# Antibody mutations against a Dyadobacter lysozyme inhibitor domain protein

The target is a C-type lysozyme inhibitor domain-containing protein from Dyadobacter, possibly just one domain of it. The binder, an antibody Fv, sits on a site made mostly of loops and neighboring strands.

Target sequence: MTARLLAFELTFCIAASLHGCSKNEPAVMCTEEFRSVTLLVPGDSLTTAYTVRLSNSDTIRYSQRWGLGGNHYIVLDDSYQPKLSGGVDNFRFIGTRAGQVVVSEDYVIKADQCHIEKISGKTEL

Starting Fv: VH: QITLKESGPTLVKPTQTLTLTCTFSGFSLSSSVAGVSWIRQPPGKALEWLASIYRNDYKKYNPSLKSRLTVTKDTSKNQVVLTMTNMDPVDTATYYCARARRNFFDYWGQGTLVTVSS VL: DIQMTQSPSSLSTSVGDRVTITCRASQDDDIYVAWYQQKPGKAPKLLIYDADDLQSGVASRFSGSGSGTDFTFTISSLQPEDVATYFCQQTDEYPLTFGQGTKLEIK

In silico complex, binder last:
Amino acid sequence: MTARLLAFELTFCIAASLHGCSKNEPAVMCTEEFRSVTLLVPGDSLTTAYTVRLSNSDTIRYSQRWGLGGNHYIVLDDSYQPKLSGGVDNFRFIGTRAGQVVVSEDYVIKADQCHIEKISGKTEL
Amino acid sequence: QITLKESGPTLVKPTQTLTLTCTFSGFSLSSSVAGVSWIRQPPGKALEWLASIYRNDYKKYNPSLKSRLTVTKDTSKNQVVLTMTNMDPVDTATYYCARARRNFFDYWGQGTLVTVSS
Amino acid sequence: DIQMTQSPSSLSTSVGDRVTITCRASQDDDIYVAWYQQKPGKAPKLLIYDADDLQSGVASRFSGSGSGTDFTFTISSLQPEDVATYFCQQTDEYPLTFGQGTKLEIK
């Protein structure tokens, strides 16, 4: 799921000084950057990994085999921004090895109109 | 604003080593999960992934070509270098570098045709 | 290695028609796919990632679906500018592998 929103909306009203003329709010321009909150987990690869949004139990999974390199895992990336836009919430990253939970890390993450931002939580174990 | 561009020789002789440089802008290998990958396409044929390099020097190679490939990076110059040894006429292809987001490629260079011929 | 088998190899149809291209993975290893458009002499352009997510700036007539081993790429109403070769790619196991392509033409 892509969380990236690019919106640009400009309505120009020549009569903006006249009564009754409505105008749109300026659109926010978003960069094409794709931001991620990641966690380095030393040791053997996790067999499963996912993130839970604690307020509503929404479970977020990413492809876990490739794309990060090494023992890095995505906790949350900009694909989630639309669901969090303008807000902040608590997330829990869960990782297992052979059916045993070996990682449980909590994060506070917010989003503006374009991107997510980690407020708190570890970058590595 | 993200761009990538391949540079290097367009003609090499059989047995020579090919060195290609990817110069990119608009992102960094030091600050995100993004990587740079090399993909080639022989004329009229399918794309073939060659190698990827990510932050912290994490690298993956196509195992069918691994003994011939080396990928390195210079993060300060926003460059990635591919070296391919023992070139053969079957290696004639357009070589692309691309930004890898996880394992898919959202921005591509224009490509450079490398012809291997005596 | 996961081989991606794409069909049809070529397709000729009319502007406004619905186009469907399929891609089959040789193994069901919980894979996702990406779809690319390539015009002659140009680099591929990403259209779809994670099987059904539309890349930013890509027209909404393009879509993807599927899971397991069977994936589908759809153009809901073919436009003249959609003449190209289309490729699928599995994104989950090394070596990363592409389909052989579908050449799309207008009658």
């Amino acid at each position: 799921m892509t969380a990236r929103l690019l919106a640009f909306e400009l309505t120009f009203c020549i009569a903006a000084s006249l009564h009754g003329c409505s105008k749109n709010e300026p659109a926010v321009m978003c960069t094409e950057e794709f931001r991620s909150v990641t966690l380095l987990v030393p040791g053997d690869s996790l067999t499963t990994a996912y993130t839970v949004r604690l307020s509503n139990s929404d479970t977020i999974r990413y492809s876990q085999r490739w794309g990060l390199g090494g023992n890095h895992y995505i906790v949350l990336d900009d694909s989630y921004q639309p669901k969090l836009s303008g807000g902040v919430d608590n997330f829990r990253f869960i990782g297992t090895r052979a059916g045993q939970v070996v990682v449980s890390e909590d994060y506070v993450i917010k989003a503006d109109q374009c991107h997510i931002e980690k407020i708190s939580g570890k970058t590595e174990l | 604003q993200i761009t990538l561009k391949e540079s290097g020789p367009t003609l090499v002789k059989p047995t020579q080593t090919l060195t290609l440089t990817c110069t990119f802008s608009g992102f960094s290998l030091s600050s995100s999960v993004a990587g740079v990958s090399w993909i080639r396409q022989p004329p009229g044929k399918a794309l073939e992934w060659l190698a990827s390099i990510y932050r912290n020097d994490y690298k993956k190679y196509n195992p069918s070509l691994k003994s011939r490939l080396t990928v390195t990076k210079d993060t300060s110059k926003n460059q990635v270098v591919l070296t391919m040894t023992n070139m053969d006429p079957v290696d004639t292809a357009t070589y692309y570098c691309a930004r890898a987001r996880r394992n898919f490629f959202d921005y591509w260079g224009q490509g450079t045709l490398v012809t291997v011929s005596s | 290695d996961i081989q991606m088998t794409q069909s049809p190899s070529s397709l000729s149809t009319s502007v406004g028609d619905r186009v469907t291209i399929t891609c089959r993975a040789s193994q069901d290893d919980d894979i996702y796919v990406a779809w690319y458009q390539q015009k002659p002499g140009k680099a591929p352009k990403l259209l779809i990632y994670d099987a059904d997510d539309l890349q930013s700036g890509v027209a909404s007539r393009f879509s993807g679906s599927g899971s397991g081993t069977d994936f589908t790429f759809t153009i809901s109403s073919l436009q003249p500018e959609d003449v190209a070769t289309y490729f699928c790619q599995q994104t989950d196991e090394y070596p990363l592998t592409f389909g052989q392509g579908t050449k799309l033409e207008i009658k």

Numbering runs sequentially along each chain rather than by an antibody scheme. All structures and outcomes here are computed predictions, not measurements. Each design is built on and compared with the incumbent, the best so far, and its mutations carry forward only if it scores higher.

## Light-chain D29I

Light-chain D29I, in CDR-L1, is predicted to be harmful. Asp29 hydrogen-bonds through its backbone to target Arg65, whereas the mutant cannot be placed reliably on the target. Isoleucine has the same backbone groups, so the effect may be indirect, perhaps through loop shape in this particular Fv.

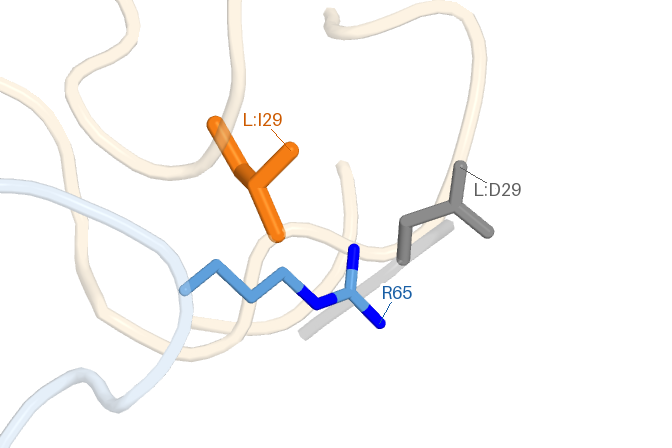
Light-chain D29I near target Arg65, with the old side chain gray, the new one orange and the target blue. Here and below, any dashes link polar atoms that lie close in one sampled model; only those that persist from model to model count as bonds in the text.

## Light-chain D92G

With light-chain D92G, the design scores below the incumbent. This CDR-L3 aspartate hydrogen-bonds to target Ser63, and with glycine the binding arrangement becomes uncertain. Removing a polar side chain and loosening the backbone could both contribute.

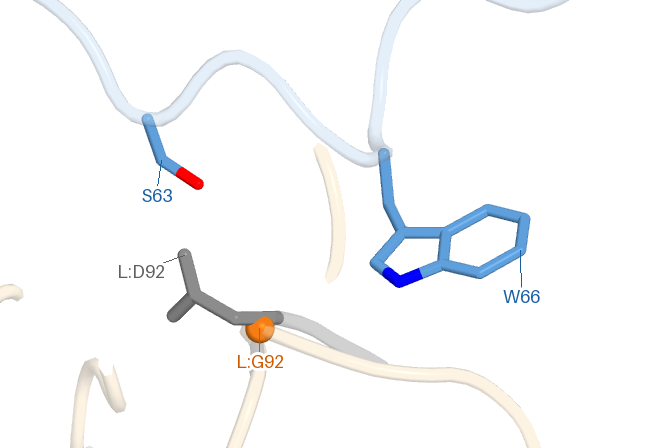
Light-chain D92G beside target Ser63 and Trp66.

## Light-chain Y94K

Light-chain Y94K is predicted to be tolerated, without improvement. Lysine rests against target Trp66 as the CDR-L3 tyrosine does, suggesting that the ring is dispensable. Heavy-chain Trp49 and Tyr58 also pick up contacts with that tryptophan, and light-chain Tyr32 with the target's Arg61 backbone, to no net benefit.

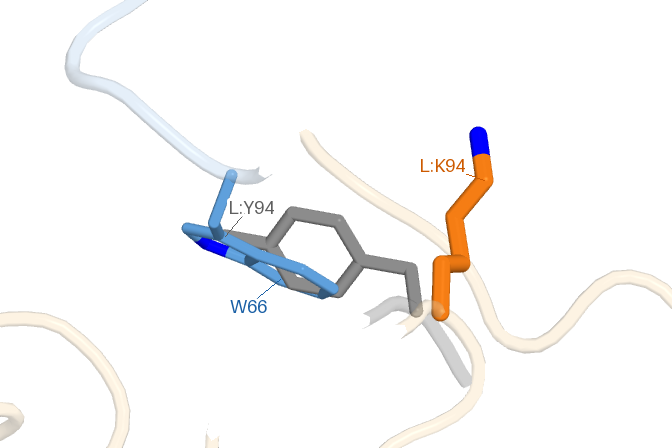
Light-chain Y94K next to target Trp66.

## Light-chain T91I

The modelled interaction gets weaker with light-chain T91I. Thr91, in CDR-L3, only grazes target Trp66, yet its replacement yields no trustworthy complex. A larger, nonpolar side chain may fit the loop poorly, though so faint a contact cannot settle the cause.

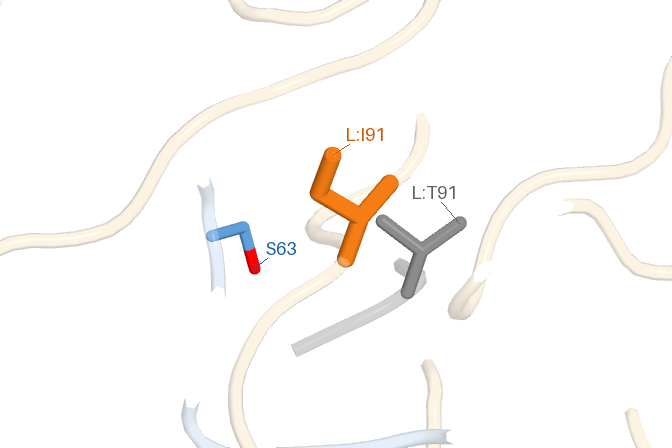
Light-chain T91I with target Ser63.

## Light-chain L54R

Light-chain L54R is predicted to be damaging. Leu54, in CDR-L2, has no lasting contact with the target, and the mutant's placement is uncertain. Interface contacts do not explain this result.

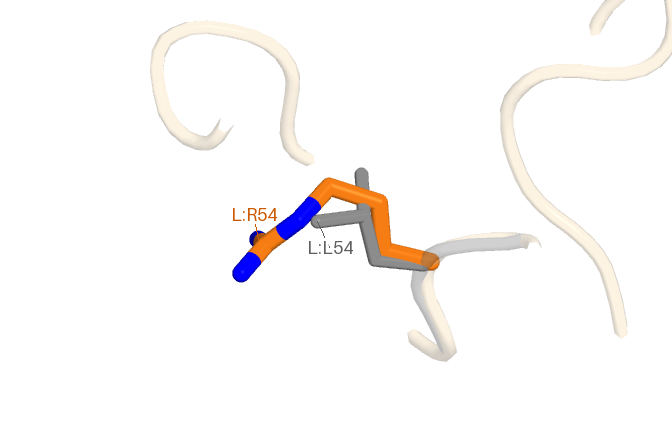
Light-chain L54R, with no target residue near enough to show.

## Heavy-chain R101I / light-chain Y32F

Together, heavy-chain R101I / light-chain Y32F score above the starting Fv, and this design becomes the incumbent. In CDR-H3, isoleucine keeps arginine's packing against target Phe34 while removing a charge beside that nonpolar ring.

In CDR-L1, Phe32 brushes target Arg61, Tyr62 and Ser63, where tyrosine has no consistent partner. Light-chain Tyr49 also comes to rest on target Ser79. Both mutations make the surface less polar, but their contributions cannot be separated.

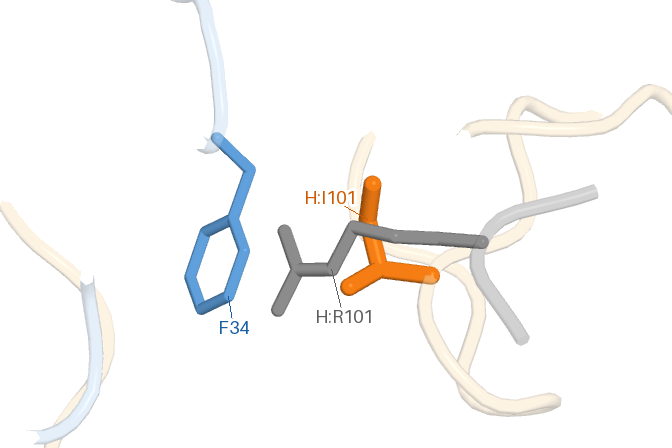
Heavy-chain R101I against target Phe34.

## Heavy-chain I101V/R102N

Heavy-chain I101V/R102N scores far below the incumbent, and no credible complex emerges. In the incumbent, Ile101 covers target Phe34, while Arg102 lies against target Tyr62 and Ile74 and forms a salt bridge with Asp77.

Asparagine has neither arginine's reach nor its charge, and valine offers less packing surface than isoleucine. Either loss could matter, and this design does not distinguish them.

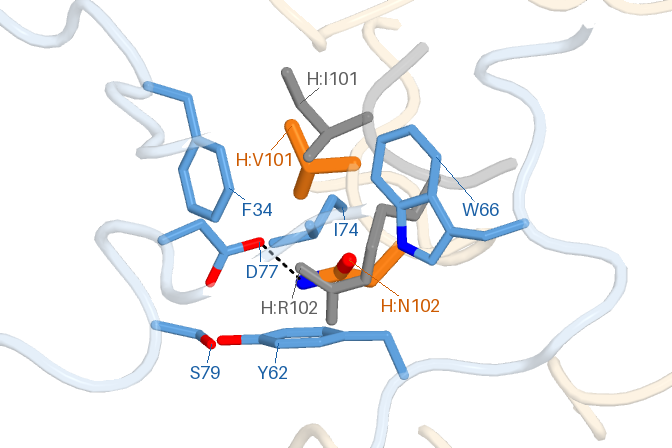
Heavy-chain I101V/R102N among target Phe34, Tyr62, Ile74 and Asp77.

## Light-chain Y94Q

Light-chain Y94Q is predicted to be harmless but no better. Tyr94 now only skims target Trp66 and Gly67, and glutamine holds on to neither. Light-chain Asp92 gains packing on target Ser63, while its neighbor Glu93 loses a salt bridge to target Arg65, changes that may offset each other.

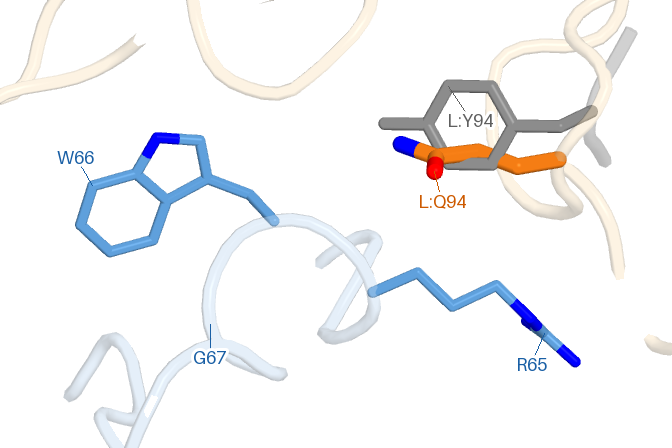
Light-chain Y94Q near target Arg65, Trp66 and Gly67.

## Heavy-chain N56G

Heavy-chain N56G leaves the modelled interaction about the same. Neither residue engages the target consistently from this CDR-H2 position, so there is probably little to lose by removing the side chain.

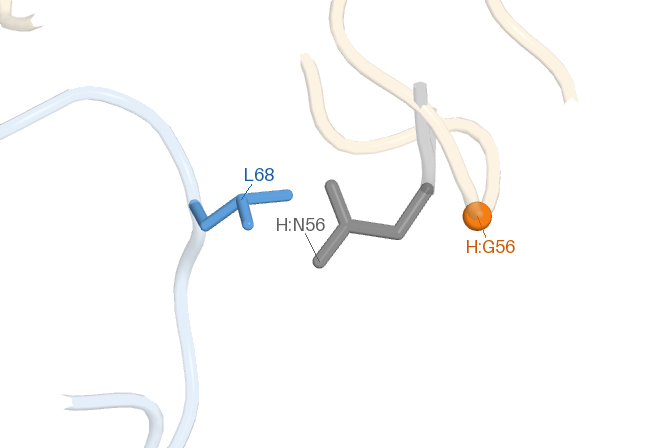
Heavy-chain N56G with target Leu68.

## Light-chain Y94P

Light-chain Y94P is predicted to be helpful and carries forward. Tyrosine's glancing contacts with target Trp66 and Gly67 go, and proline makes no persistent ones in this design, but light-chain Phe32 now packs against target Arg61.

Since lysine and glutamine are neutral here, merely removing tyrosine seems insufficient. Proline restricts the backbone and may hold CDR-L3 in a shape that suits the site.

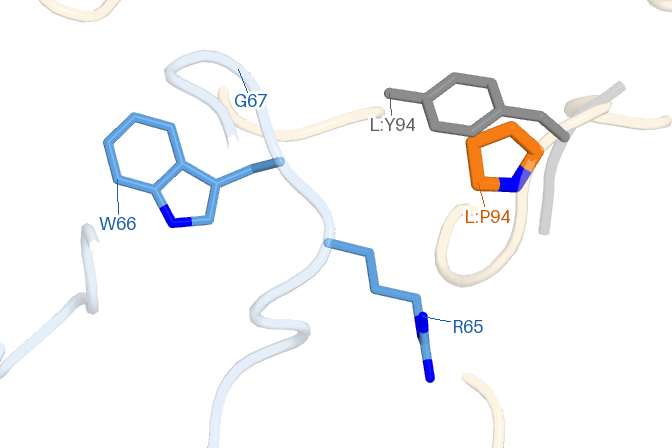
Light-chain Y94P alongside target Arg65, Trp66 and Gly67.

## Heavy-chain I101Y

With heavy-chain I101Y, the modelled interaction gets weaker. Tyrosine retains the contact with target Phe34 and adds packing and a hydrogen bond to target Asp77. Elsewhere, heavy-chain Gln1 meets target Glu32, but heavy-chain Arg99 loses its hydrogen bond to that residue's backbone. The bulky ring may disturb CDR-H3 enough to outweigh the new contacts.

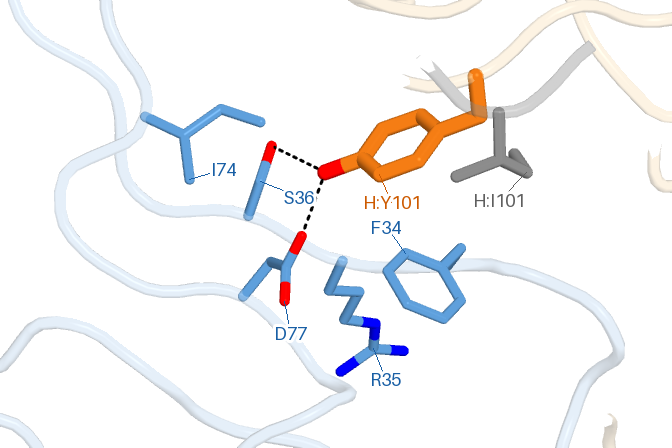
Heavy-chain I101Y among target Phe34, Ile74 and Asp77.

## Heavy-chain S32L

Heavy-chain S32L is predicted to be advantageous, giving a new incumbent. Serine has no stable partner from this CDR-H1 position, whereas leucine reaches Thr38 and His72 on the target's strands. Covering that surface with a larger nonpolar side chain plausibly outweighs the loss of a backbone hydrogen bond from heavy-chain Ile2 to target Glu32.

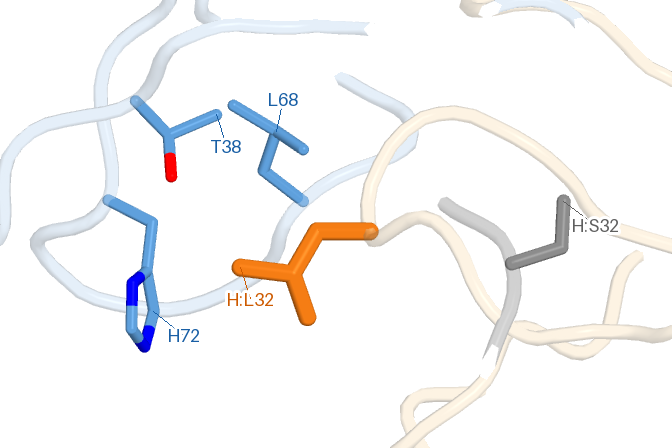
Heavy-chain S32L with target Thr38, Leu68 and His72.

## Light-chain L96Y

Light-chain L96Y scores about level with the incumbent. Neither CDR-L3 side chain keeps in contact with the target, but the Fv shifts position. Light-chain Asp30 and Thr91 gain backbone hydrogen bonds to target Arg61 and Ser63, respectively. In an apparently even trade, light-chain Asp92 loses its bond to target Ser63, and heavy-chain Asn103 comes off target Trp66.

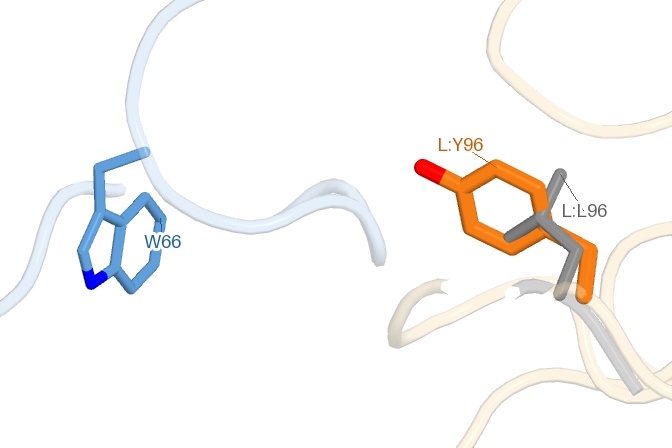
Light-chain L96Y near target Trp66.

## Heavy-chain R99Y/N103M

Heavy-chain R99Y/N103M is predicted to be severely damaging. In the incumbent's CDR-H3, Arg99 hydrogen-bonds to the backbone of target Glu32 and Asn103 sits against target Trp66. The mutant has no dependable bound structure. It may upset contacts with two separate target loops, though neither mutation can be blamed individually.

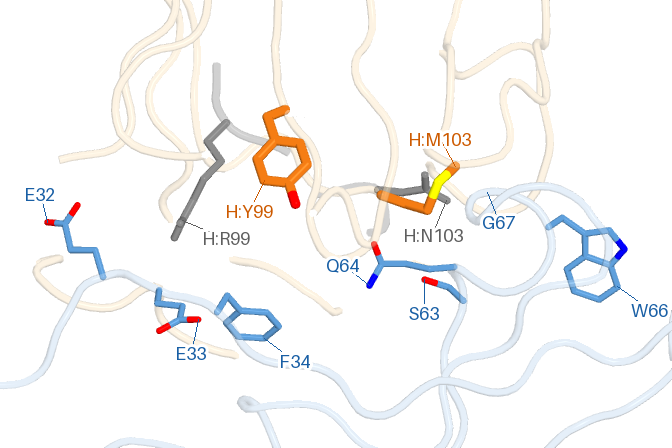
Heavy-chain R99Y/N103M with target Glu32, Phe34, Ser63 and Trp66.

## Heavy-chain Y54F

Heavy-chain Y54F is predicted to be neutral. Tyrosine in this CDR-H2 position lightly touches target Trp66 and Gly67, and phenylalanine settles against Gly67. The hydroxyl appears to contribute little in this incumbent.

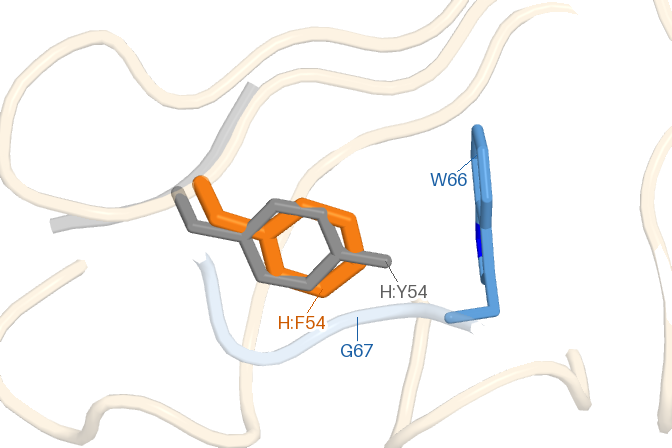
Heavy-chain Y54F beside target Trp66 and Gly67.

## Light-chain D29I on the current incumbent

Light-chain D29I now scores above the incumbent and is kept. Here Asp29 already lacks its original hydrogen bond to target Arg65, and isoleucine just grazes that residue. The gains lie on the other chain: heavy-chain Val33 packs against target Phe34, while heavy-chain Tyr54 and the Arg102 backbone engage target Trp66.

The same mutation is predicted to harm the starting Fv. The intervening mutations may have freed this position from its earlier role, so a substitution's value can depend on its background.

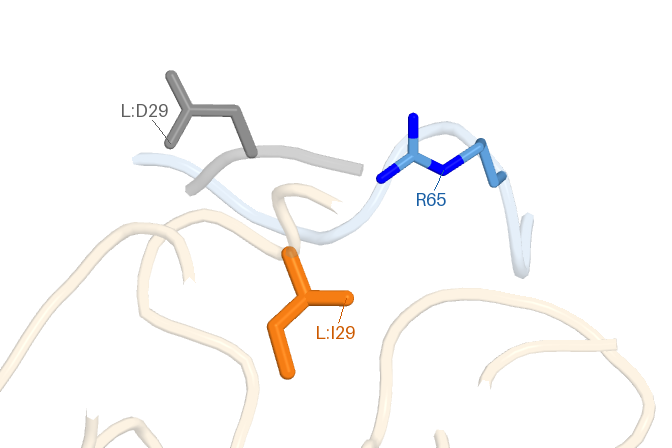
Light-chain D29I beside target Arg65, with the earlier binder overlaid on the new pose.

## Heavy-chain K60L / light-chain E93L

The modelled interaction hardly changes with heavy-chain K60L / light-chain E93L, so neither is kept. Heavy-chain Lys60 packs against target Trp66 and hydrogen-bonds to its backbone, whereas leucine scarcely reaches it. Light-chain Leu93 preserves glutamate's packing on target Arg65 but loses the salt bridge.

Heavy-chain Trp49, Tyr54 and Arg102 also give up contacts with target Trp66. New ones may compensate: heavy-chain Leu32 meets target Leu68, and heavy-chain Tyr58 engages target Gly67 and the Trp66 backbone.

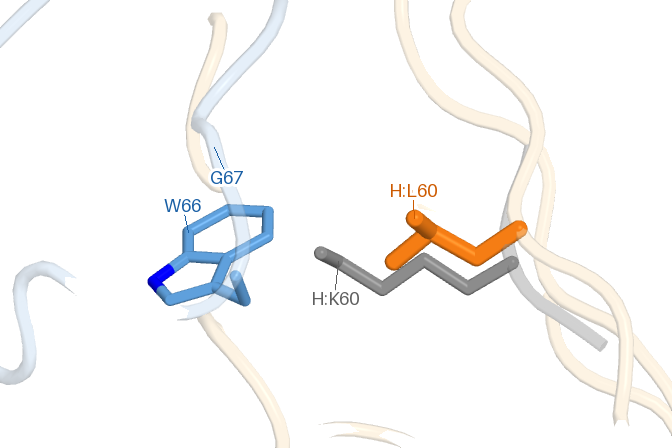
Heavy-chain K60L with target Trp66 and Gly67.

## What this target wants from a binder

The best design combines heavy-chain S32L/R101I with light-chain D29I/Y32F/Y94P. It scores far above the start, and its interface is predicted with confidence.

Final Fv: VH: QITLKESGPTLVKPTQTLTLTCTFSGFSLSSLVAGVSWIRQPPGKALEWLASIYRNDYKKYNPSLKSRLTVTKDTSKNQVVLTMTNMDPVDTATYYCARAIRNFFDYWGQGTLVTVSS VL: DIQMTQSPSSLSTSVGDRVTITCRASQDIDIFVAWYQQKPGKAPKLLIYDADDLQSGVASRFSGSGSGTDFTFTISSLQPEDVATYFCQQTDEPPLTFGQGTKLEIK

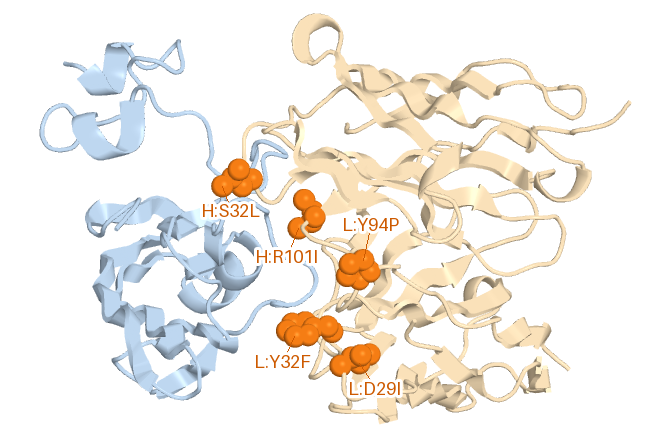
The whole final complex, with the target pale blue, the binder pale orange and side chains that differ from the start as orange spheres.

The predictions favor a binder that surrounds target Trp66, here with heavy-chain Trp49, Tyr54, Lys60 and Asn103 and light-chain Pro94 and Leu96. They also favor aliphatic side chains on the nearby surface: heavy-chain Ile101 on target Phe34, and heavy-chain Leu32 on target Thr38 and His72.

The polar contacts to preserve appear to be heavy-chain Arg102 with target Asp77, heavy-chain Arg99 with the target's Glu32 backbone, and light-chain Asp92 with target Ser63 and Arg65. The light chain does best with proline at 94, phenylalanine at 32 and, once the other mutations are present, isoleucine at 29. Evidence for that phenylalanine and both heavy-chain arginines comes only from paired mutations.

The predictions disfavor shortening heavy-chain positions 101 and 102 together, tyrosine at heavy-chain 101, heavy-chain R99Y/N103M, and light-chain D92G, T91I or L54R. Extra contacts alone do not assure a better design, because gains at one position can come with losses at another.